# Substitutions in a minibinder against a peptidase C39 domain-containing protein

The target is a peptidase C39 domain-containing protein from Armatimonadota.

Target sequence: MRVLQAQPSSGFCGHRALERWMEEIKSPVKTRNEALAKLASRPLVSVDALSRSLSEVGVAHRVVSPELLNSETVPAILWLDRGHFVVVLSRSARGWIVFDPDDSEHSRSWSEDRLTAERGKLAIVR

Starting minibinder: MTREEKKEIVRKAFKEVKEYYGEYDADASLETLLALAISFKPQILKDPELRKLFTEEYNRRKAAQ

Co-folded model of the target and the binder:
């Protein structure tokens, strides 16, 4: 008997992750609003949709493998394989500080093991 | 590693990338597809010839569509 279920995304997590990431890199409010306005009004968007929006407003970024995540590549928008976006805000001594758009908290501490277990195959970094 | 062995790594990476990402964005950029390829085959990160071969295959497929 199985009791494990993947938690679904609440929707618009890509939009909220993009907004938080742009705030963390100190992008002007006007630029953030322009990038958000270019995203499709649907609950789920792709990593490429986020990247296209950033390119269209002139915000430097790279789409990379999460293999490149470290203290120098945060903050990063991270795709999780369960179909969800989070923002990895900073590296800590034993893990990561993460913003999850579905979380009531503005950030939480994630262990190295948790990040490795949940991460997908794509990230956006500066 | 021979050039032909590297081409096979690239072919396998493309297969995995398209199977994984085709559901999310079938017209994904080279940058995104390369990031995925590295996630599936980390040796691509370390070998500029593998990245070049991947780019050439991407361009070939793009031209053929």
């Amino acid at each position: 008997m199985r009791v494990l279920q993947a938690q679904p995304s609440s929707g618009f997590c890509g939009h909220r992750a993009l907004e938080r990431w742009m705030e963390e890199i100190k992008s002007p409010v006007k630029t953030r609003n322009e990038a958000l306005a270019k995203l499709a009004s649907r609950p789920l968007v792709s990593v490429d949709a986020l990247s296209r929006s950033l390119s269209e407003v002139g915000v430097a970024h790279r789409v990379v493998s999460p293999e490149l995540l470290n203290s120098e590549t945060v903050p990063a928008i991270l795709w999780l394989d369960r179909g969800h976006f989070v923002v990895v805000l900073s590296r800590s001594a034993r893990g990561w500080i993460v913003f999850d758009p579905d979380d009531s908290e503005h950030s939480r501490s994630w262990s190295e093991d948790r990040l490795t277990a949940e991460r997908g195959k794509l990230a956006i970094v500066r | 590693m021979t050039r032909e062995e590297k081409k096979e790594i690239v072919r396998k990476a493309f297969k995995e990338v398209k199977e994984y990402y085709g559901e999310y964005d079938a017209d994904a950029s080279l940058e995104t597809l390369l990031a995925l390829a590295i996630s599936f085959k980390p040796q691509i990160l370390k070998d500029p010839e593998l990245r070049k071969l991947f780019t050439e295959e991407y361009n070939r497929r793009k031209a053929a569509q």

All structures and effects described here are computed predictions, and none comes from a binding measurement.

## Glu31Lys

The starting design served as the first template, the best design so far against which a variant was compared. Its Glu31, in helix 2, rested against target Arg62 and Val63 and hydrogen-bonded to the Val63 backbone. With lysine there, the variant ranked far lower and was dropped. It had no reliable bound model, perhaps because lysine cannot accept a hydrogen bond and brings positive charge near the target's arginine.

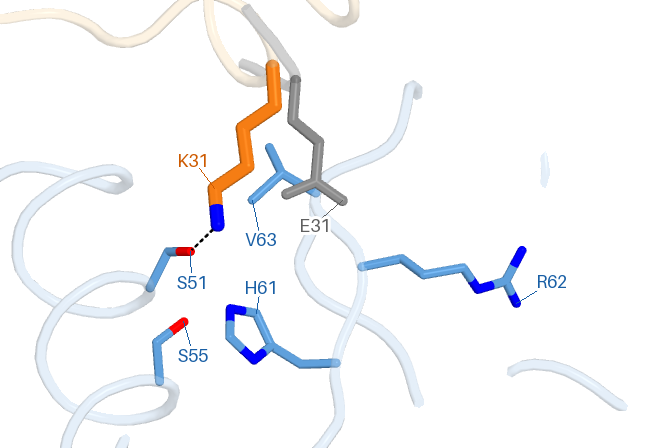
Glu31Lys near target Arg62 and Val63, with the old side chain gray, the new one orange and target residues blue. Here and below, any dashes link polar atoms that lie close in one sampled model; the text follows the consensus of the predictions, so the two can differ.

## Ala35Gly

One helical turn along, binder Ala35 lay against target Val63 and Val64. Glycine scored far below the template and was rejected. The binder could not be placed with confidence, plausibly because glycine both removes a packing methyl group and destabilizes helices.

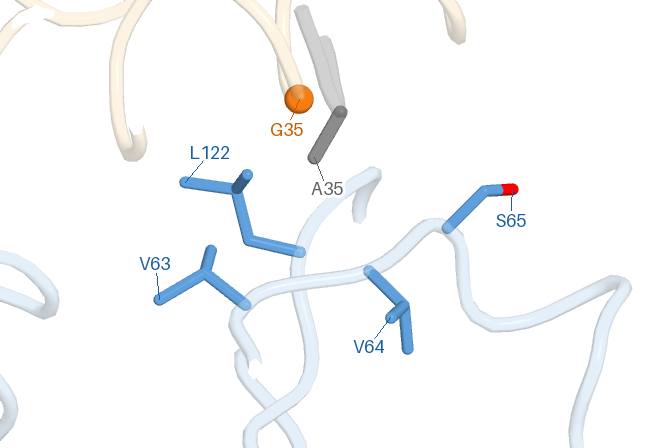
Ala35Gly beside target Val63, Val64, Ser65 and Leu122.

## Ala28Asp and Leu36Arg

Binder Ala28, in a loop, grazed target Asp48, while Leu36 in helix 2 packed against target Lys121 and Leu122. The pair ranked far lower and was discarded. No dependable complex emerged. Each substitution put a charge near a like charge on the target, so either could have been responsible.

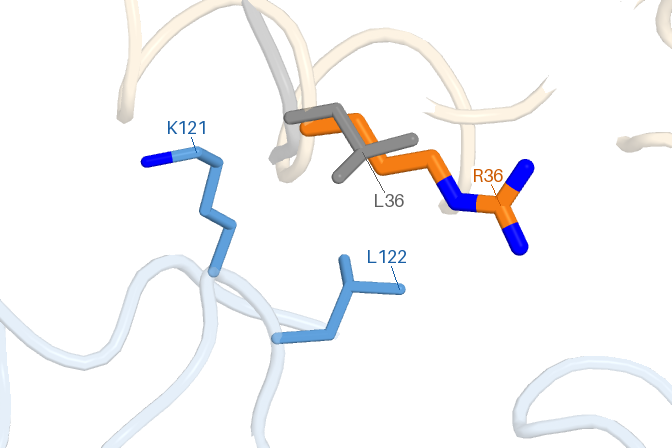
Leu36Arg near target Lys121 and Leu122, with the variant laid onto the template's pose.

## Ala35Ile and Ile38Ala

These helix 2 substitutions replaced Ala35, against target Val63 and Val64, and Ile38, against target Ser65. The modelled interaction got weaker, so the template stayed. Ile35 additionally reached target Ser65 and Leu122, but Ala38 made no lasting contact. Binder Tyr20 and Tyr24 gained contacts, while Glu31 lost its hold on target Arg62 and the Val63 backbone. Extra bulk may have shifted the helix, though the loss of Ile38 could matter as much.

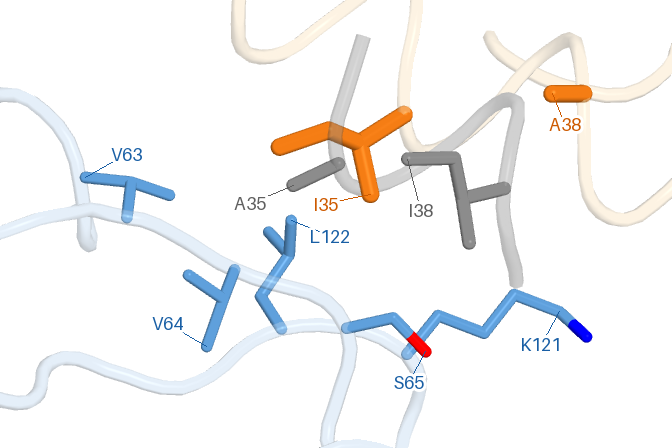
Ala35Ile and Ile38Ala with target Val63, Val64, Ser65, Lys121 and Leu122.

## Asp25Ala and Glu31Gln

Binder loop residue Asp25 formed a salt bridge with target Arg52 while lying near the like-charged Asp48, and binder Glu31 held target Arg62 and Val63. Neutralizing both was expected to reduce affinity greatly, and neither substitution was kept. The binding mode became uncertain. Lost attraction to the target's arginines is one possible cause, but the two effects could not be separated.

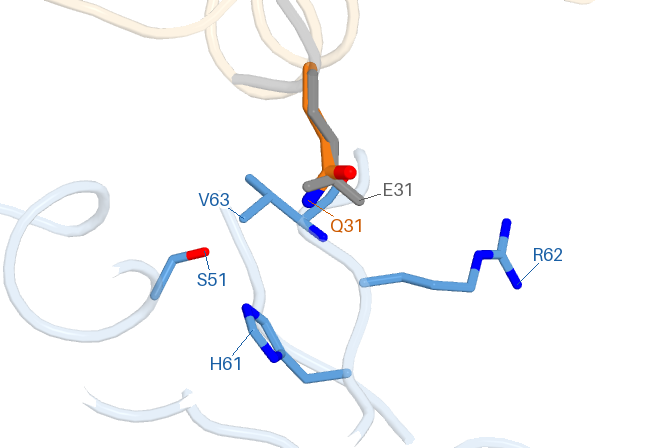
Glu31Gln near target Ser51, His61, Arg62 and Val63.

## Ile44Phe

Binder Ile44, in helix 3, had no persistent contact with the target. Phenylalanine ranked higher, and this variant became the template. Phe44 also stayed clear of the target, so contacts did not explain the gain. Better packing within the binder is one possibility.

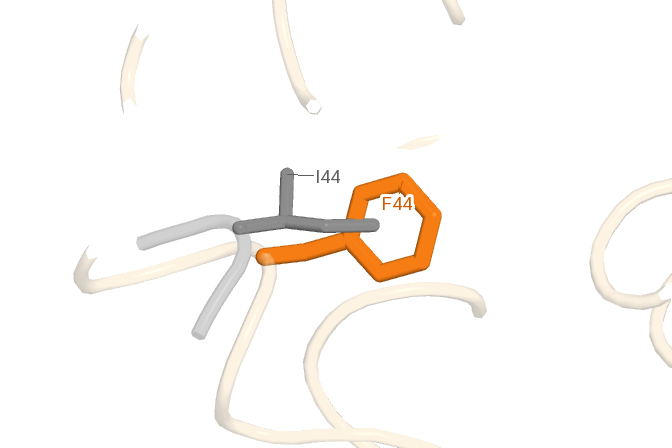
Ile44Phe, with no target residue close enough to be drawn.

## Leu45Arg

Next along helix 3, binder Leu45 touched target Leu68. Arginine scored level with the template and was not adopted. Arg45 packed against target Glu67 and formed a salt bridge with it, apparently trading a hydrophobic contact for a polar one of similar value.

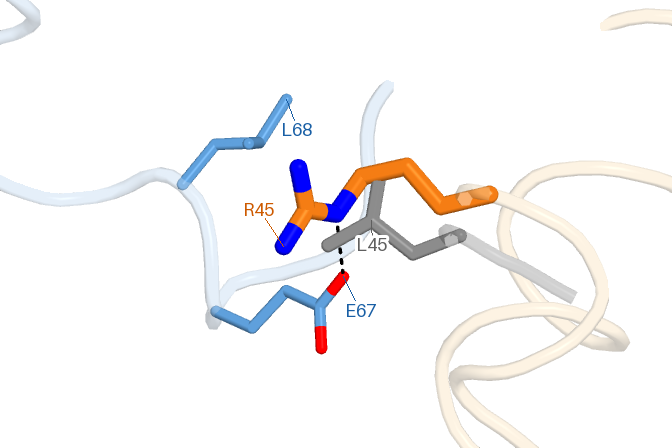
Leu45Arg beside target Glu67 and Leu68.

## Gln43Leu

Binder Gln43, also in helix 3, made no regular contact with the target. The leucine variant ranked far lower and was set aside. It yielded no trustworthy complex. No lost target contact accounted for this, although the binder's own fold might depend on a polar residue here.

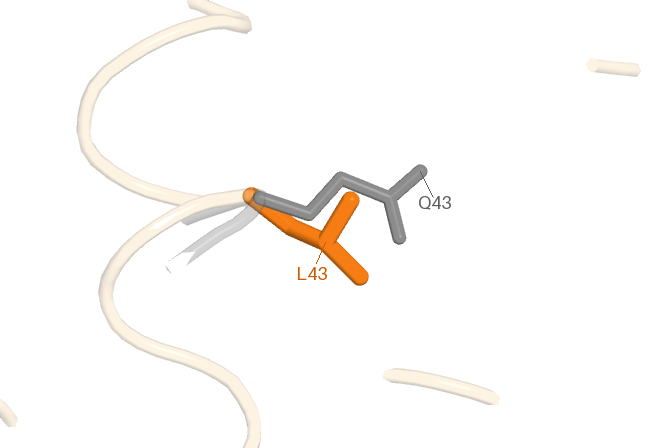
Gln43Leu laid onto the template's pose, with no target residue close enough to be drawn.

## Ala28Ser and Glu31Asp

Binder Ala28 only brushed target Asp48, whereas Glu31 engaged target Arg62 and Val63. Together, serine and aspartate weakened the modelled interaction and were not retained. Ser28 hydrogen-bonded to target Asp48, but the backbone of binder Ser29 stopped doing so, and Asp31 hardly reached target Val63. Aspartate kept the charge but was probably too short, although the serine may share the blame.

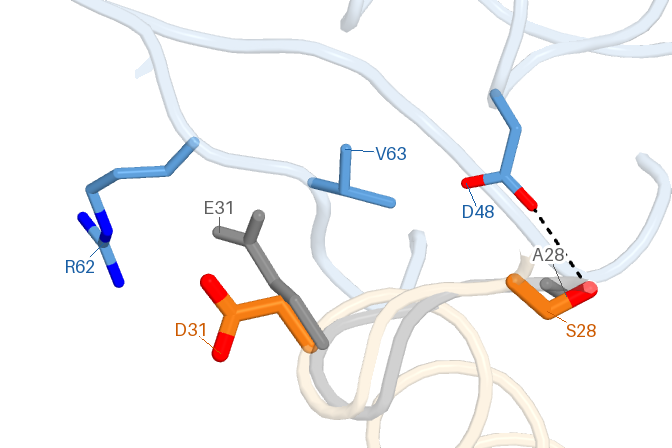
Glu31Asp and Ala28Ser with target Asp48, Arg62 and Val63.

## Arg11Lys

In helix 1, binder Arg11 had no sustained target contact. Lysine left the ranking essentially unchanged, and the template stood. Lys11 likewise stayed off the interface and preserved the charge. Binder Tyr21 lost its hydrogen bond to the backbone of target Asp48 at no evident cost.

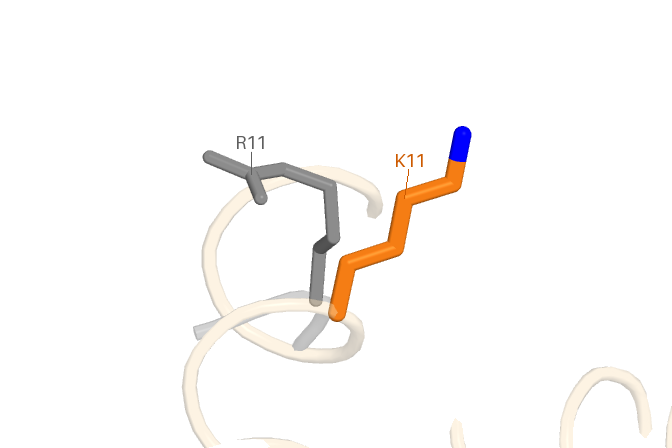
Arg11Lys, with no target residue near enough to appear.

## Phe40Leu

Binder Phe40, in helix 2, leaned on target Lys121. Leucine was expected to reduce affinity and was rejected. Leu40 still touched that lysine, suggesting that the broad aromatic ring covered its side chain better or attracted its positive charge.

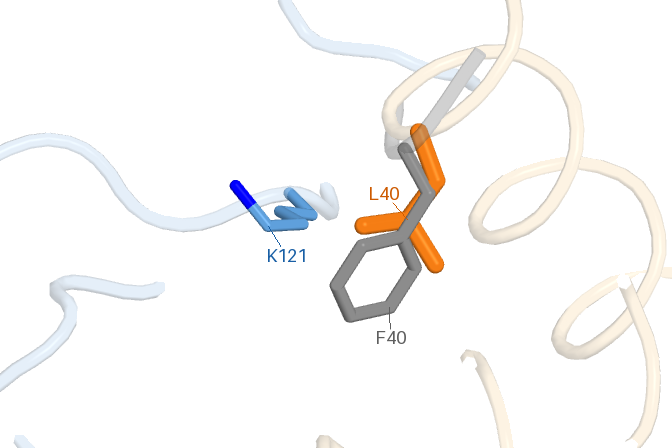
Phe40Leu against target Lys121.

## Tyr21Asn and Leu45Trp

Binder Tyr21, in helix 1, hydrogen-bonded to the backbone of target Asp48 and packed against Trp79 and Leu122. Binder Leu45 met target Leu68. The double variant ranked about even with the template and was not carried forward. Asn21 lost steady contact, while Trp45 still touched target Leu68. Either the tyrosine was dispensable or the tryptophan made up for it.

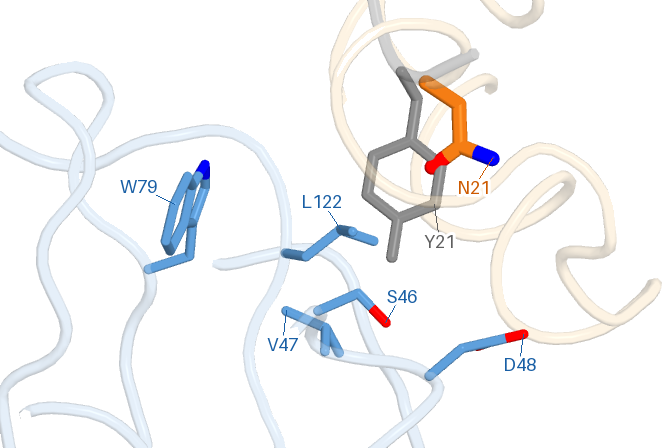
Tyr21Asn near target Ser46, Val47, Asp48, Trp79 and Leu122.

## Pro42Asn

Binder Pro42, in helix 3, skimmed target Glu67. Asparagine made no clear difference to the ranking, so proline stayed. Asn42 hydrogen-bonded to target Glu67, while binder Asp25 lost its salt bridge with target Arg52. These changes may have cancelled, or both may have mattered little.

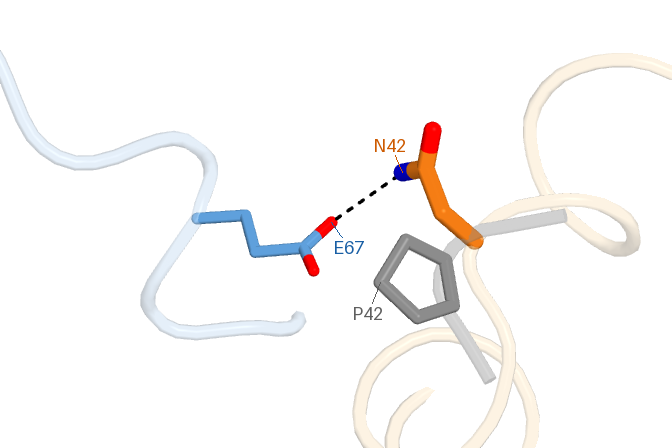
Pro42Asn beside target Glu67.

## Glu23Pro

Binder Glu23 sat in the loop after helix 1, without a stable target contact. The proline variant scored above the template and replaced it. Pro23 made no steady contact either, but binder Asp25 now packed against target Ser46. The Asp25 salt bridge to target Arg52 disappeared, as did the binder's Tyr21 bond to the target's Asp48 backbone and its Leu45 contact with target Leu68. Proline restricts the backbone and may have steadied a useful loop shape.

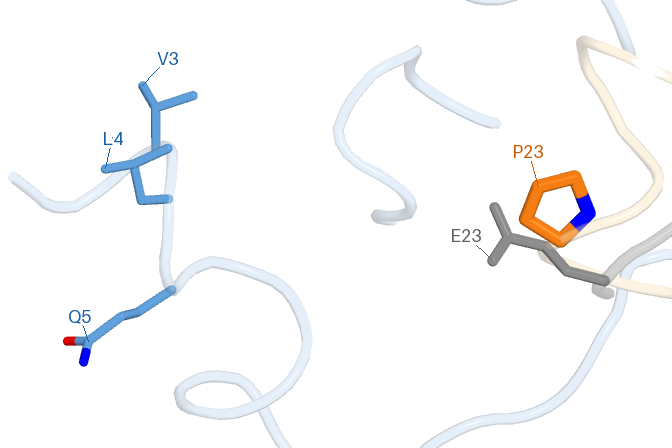
Glu23Pro with target Val3, Leu4 and Gln5.

## Ala35Phe

Binder Ala35 still fitted against target Val63 and Val64. Phenylalanine ranked far lower and was dropped. No convincing bound arrangement was found, most likely because the ring was too large for the space between helix 2 and the target strand.

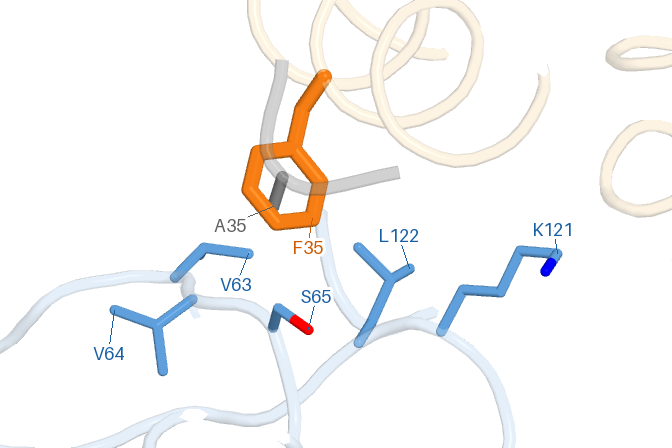
Ala35Phe near target Val63, Val64, Ser65, Lys121 and Leu122.

## Lys15Glu

Binder Lys15, in helix 1, did not consistently touch the target. Reversing its charge gave a near tie with the template, which was retained. Glu15 also remained off the interface, which probably explains the tolerance.

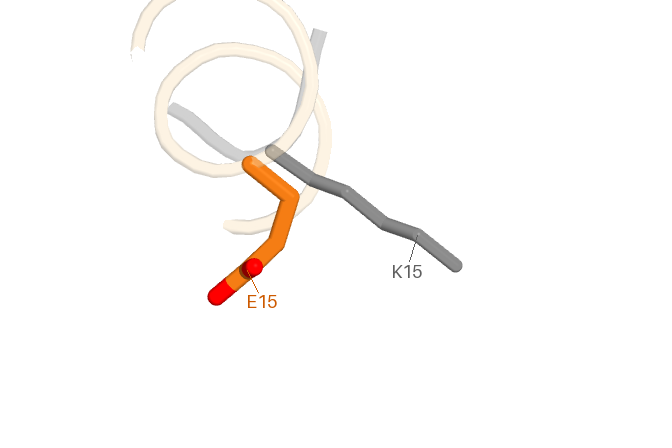
Lys15Glu, with no target residue within drawing range.

## Lys18Leu and Asp25Glu

Binder Lys18, in helix 1, had no lasting target contact. Binder Asp25 touched and hydrogen-bonded to target Ser46, close to the like-charged Asp48. With both replaced, the modelled interaction got stronger, and the variant became the template.

Neither new side chain held a steady contact. Binder Tyr20 gained hydrogen bonds to target Trp79 and the Lys121 backbone. Binder Tyr21 regained its bond to the target's Asp48 backbone while losing Trp79 and the Val47 backbone. Relief of repulsion from target Asp48 or a better-packed helix 1 might explain the gain, but neither substitution was tested alone.

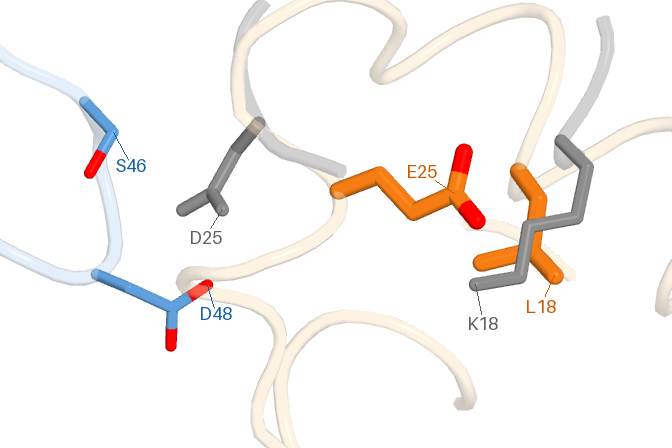
Asp25Glu and Lys18Leu with target Ser46 and Asp48.

## The final design

The best design carried Lys18Leu, Glu23Pro, Asp25Glu and Ile44Phe. It ranked far above the start and had a confidently predicted interface, although none of these new side chains steadily touched the target.

Final sequence: MTREEKKEIVRKAFKEVLEYYGPYEADASLETLLALAISFKPQFLKDPELRKLFTEEYNRRKAAQ

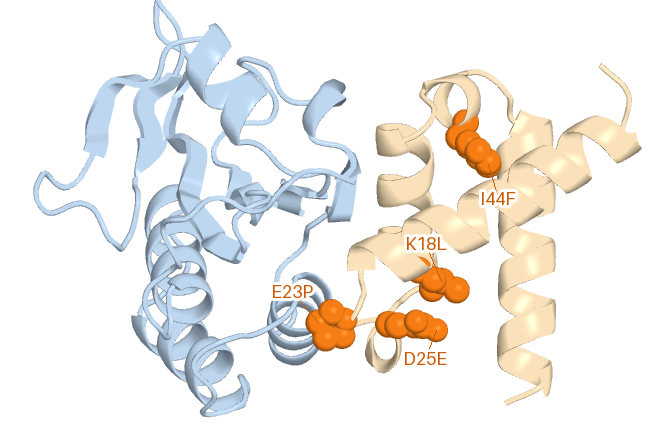
The final complex, with the target pale blue, the binder pale orange and side chains that differ from the start as orange spheres.

## What the target wants from a binder

The predictions favor a close fit of binder helix 2 along the target strand from Val63 to Ser65. Binder position 31 preferred glutamate, which reached the target's Val63 backbone, and position 35 preferred alanine, small enough to fit yet able to pack. Binder Ile38 lay on target Ser65. Target Lys121 and Leu122 were covered by binder Leu36, with Phe40 also on the lysine, where an aromatic ring outranked leucine.

Polar groups completed the modelled interface. Binder Tyr21, Ser29 and Thr32 hydrogen-bonded to target Asp48, binder Asp27 to target Ser46 and Arg52, binder Ser39 to target Ser65 and Lys121, and binder Tyr20 to target Trp79, Asp81 and Lys121. Binder Tyr24 covered target Val45 and Ser46. Of these binder residues only Tyr21 was varied, and its loss was tolerated alongside Leu45Trp.

The predictions argue against lysine at binder position 31, glycine or bulk at 35, leucine at 43 and, less certainly, like charges facing target Asp48 or Lys121. New polar contacts to target Glu67 brought no net gain. They favor keeping the central contacts intact while refining the supporting loop and helices, where the improvements arose.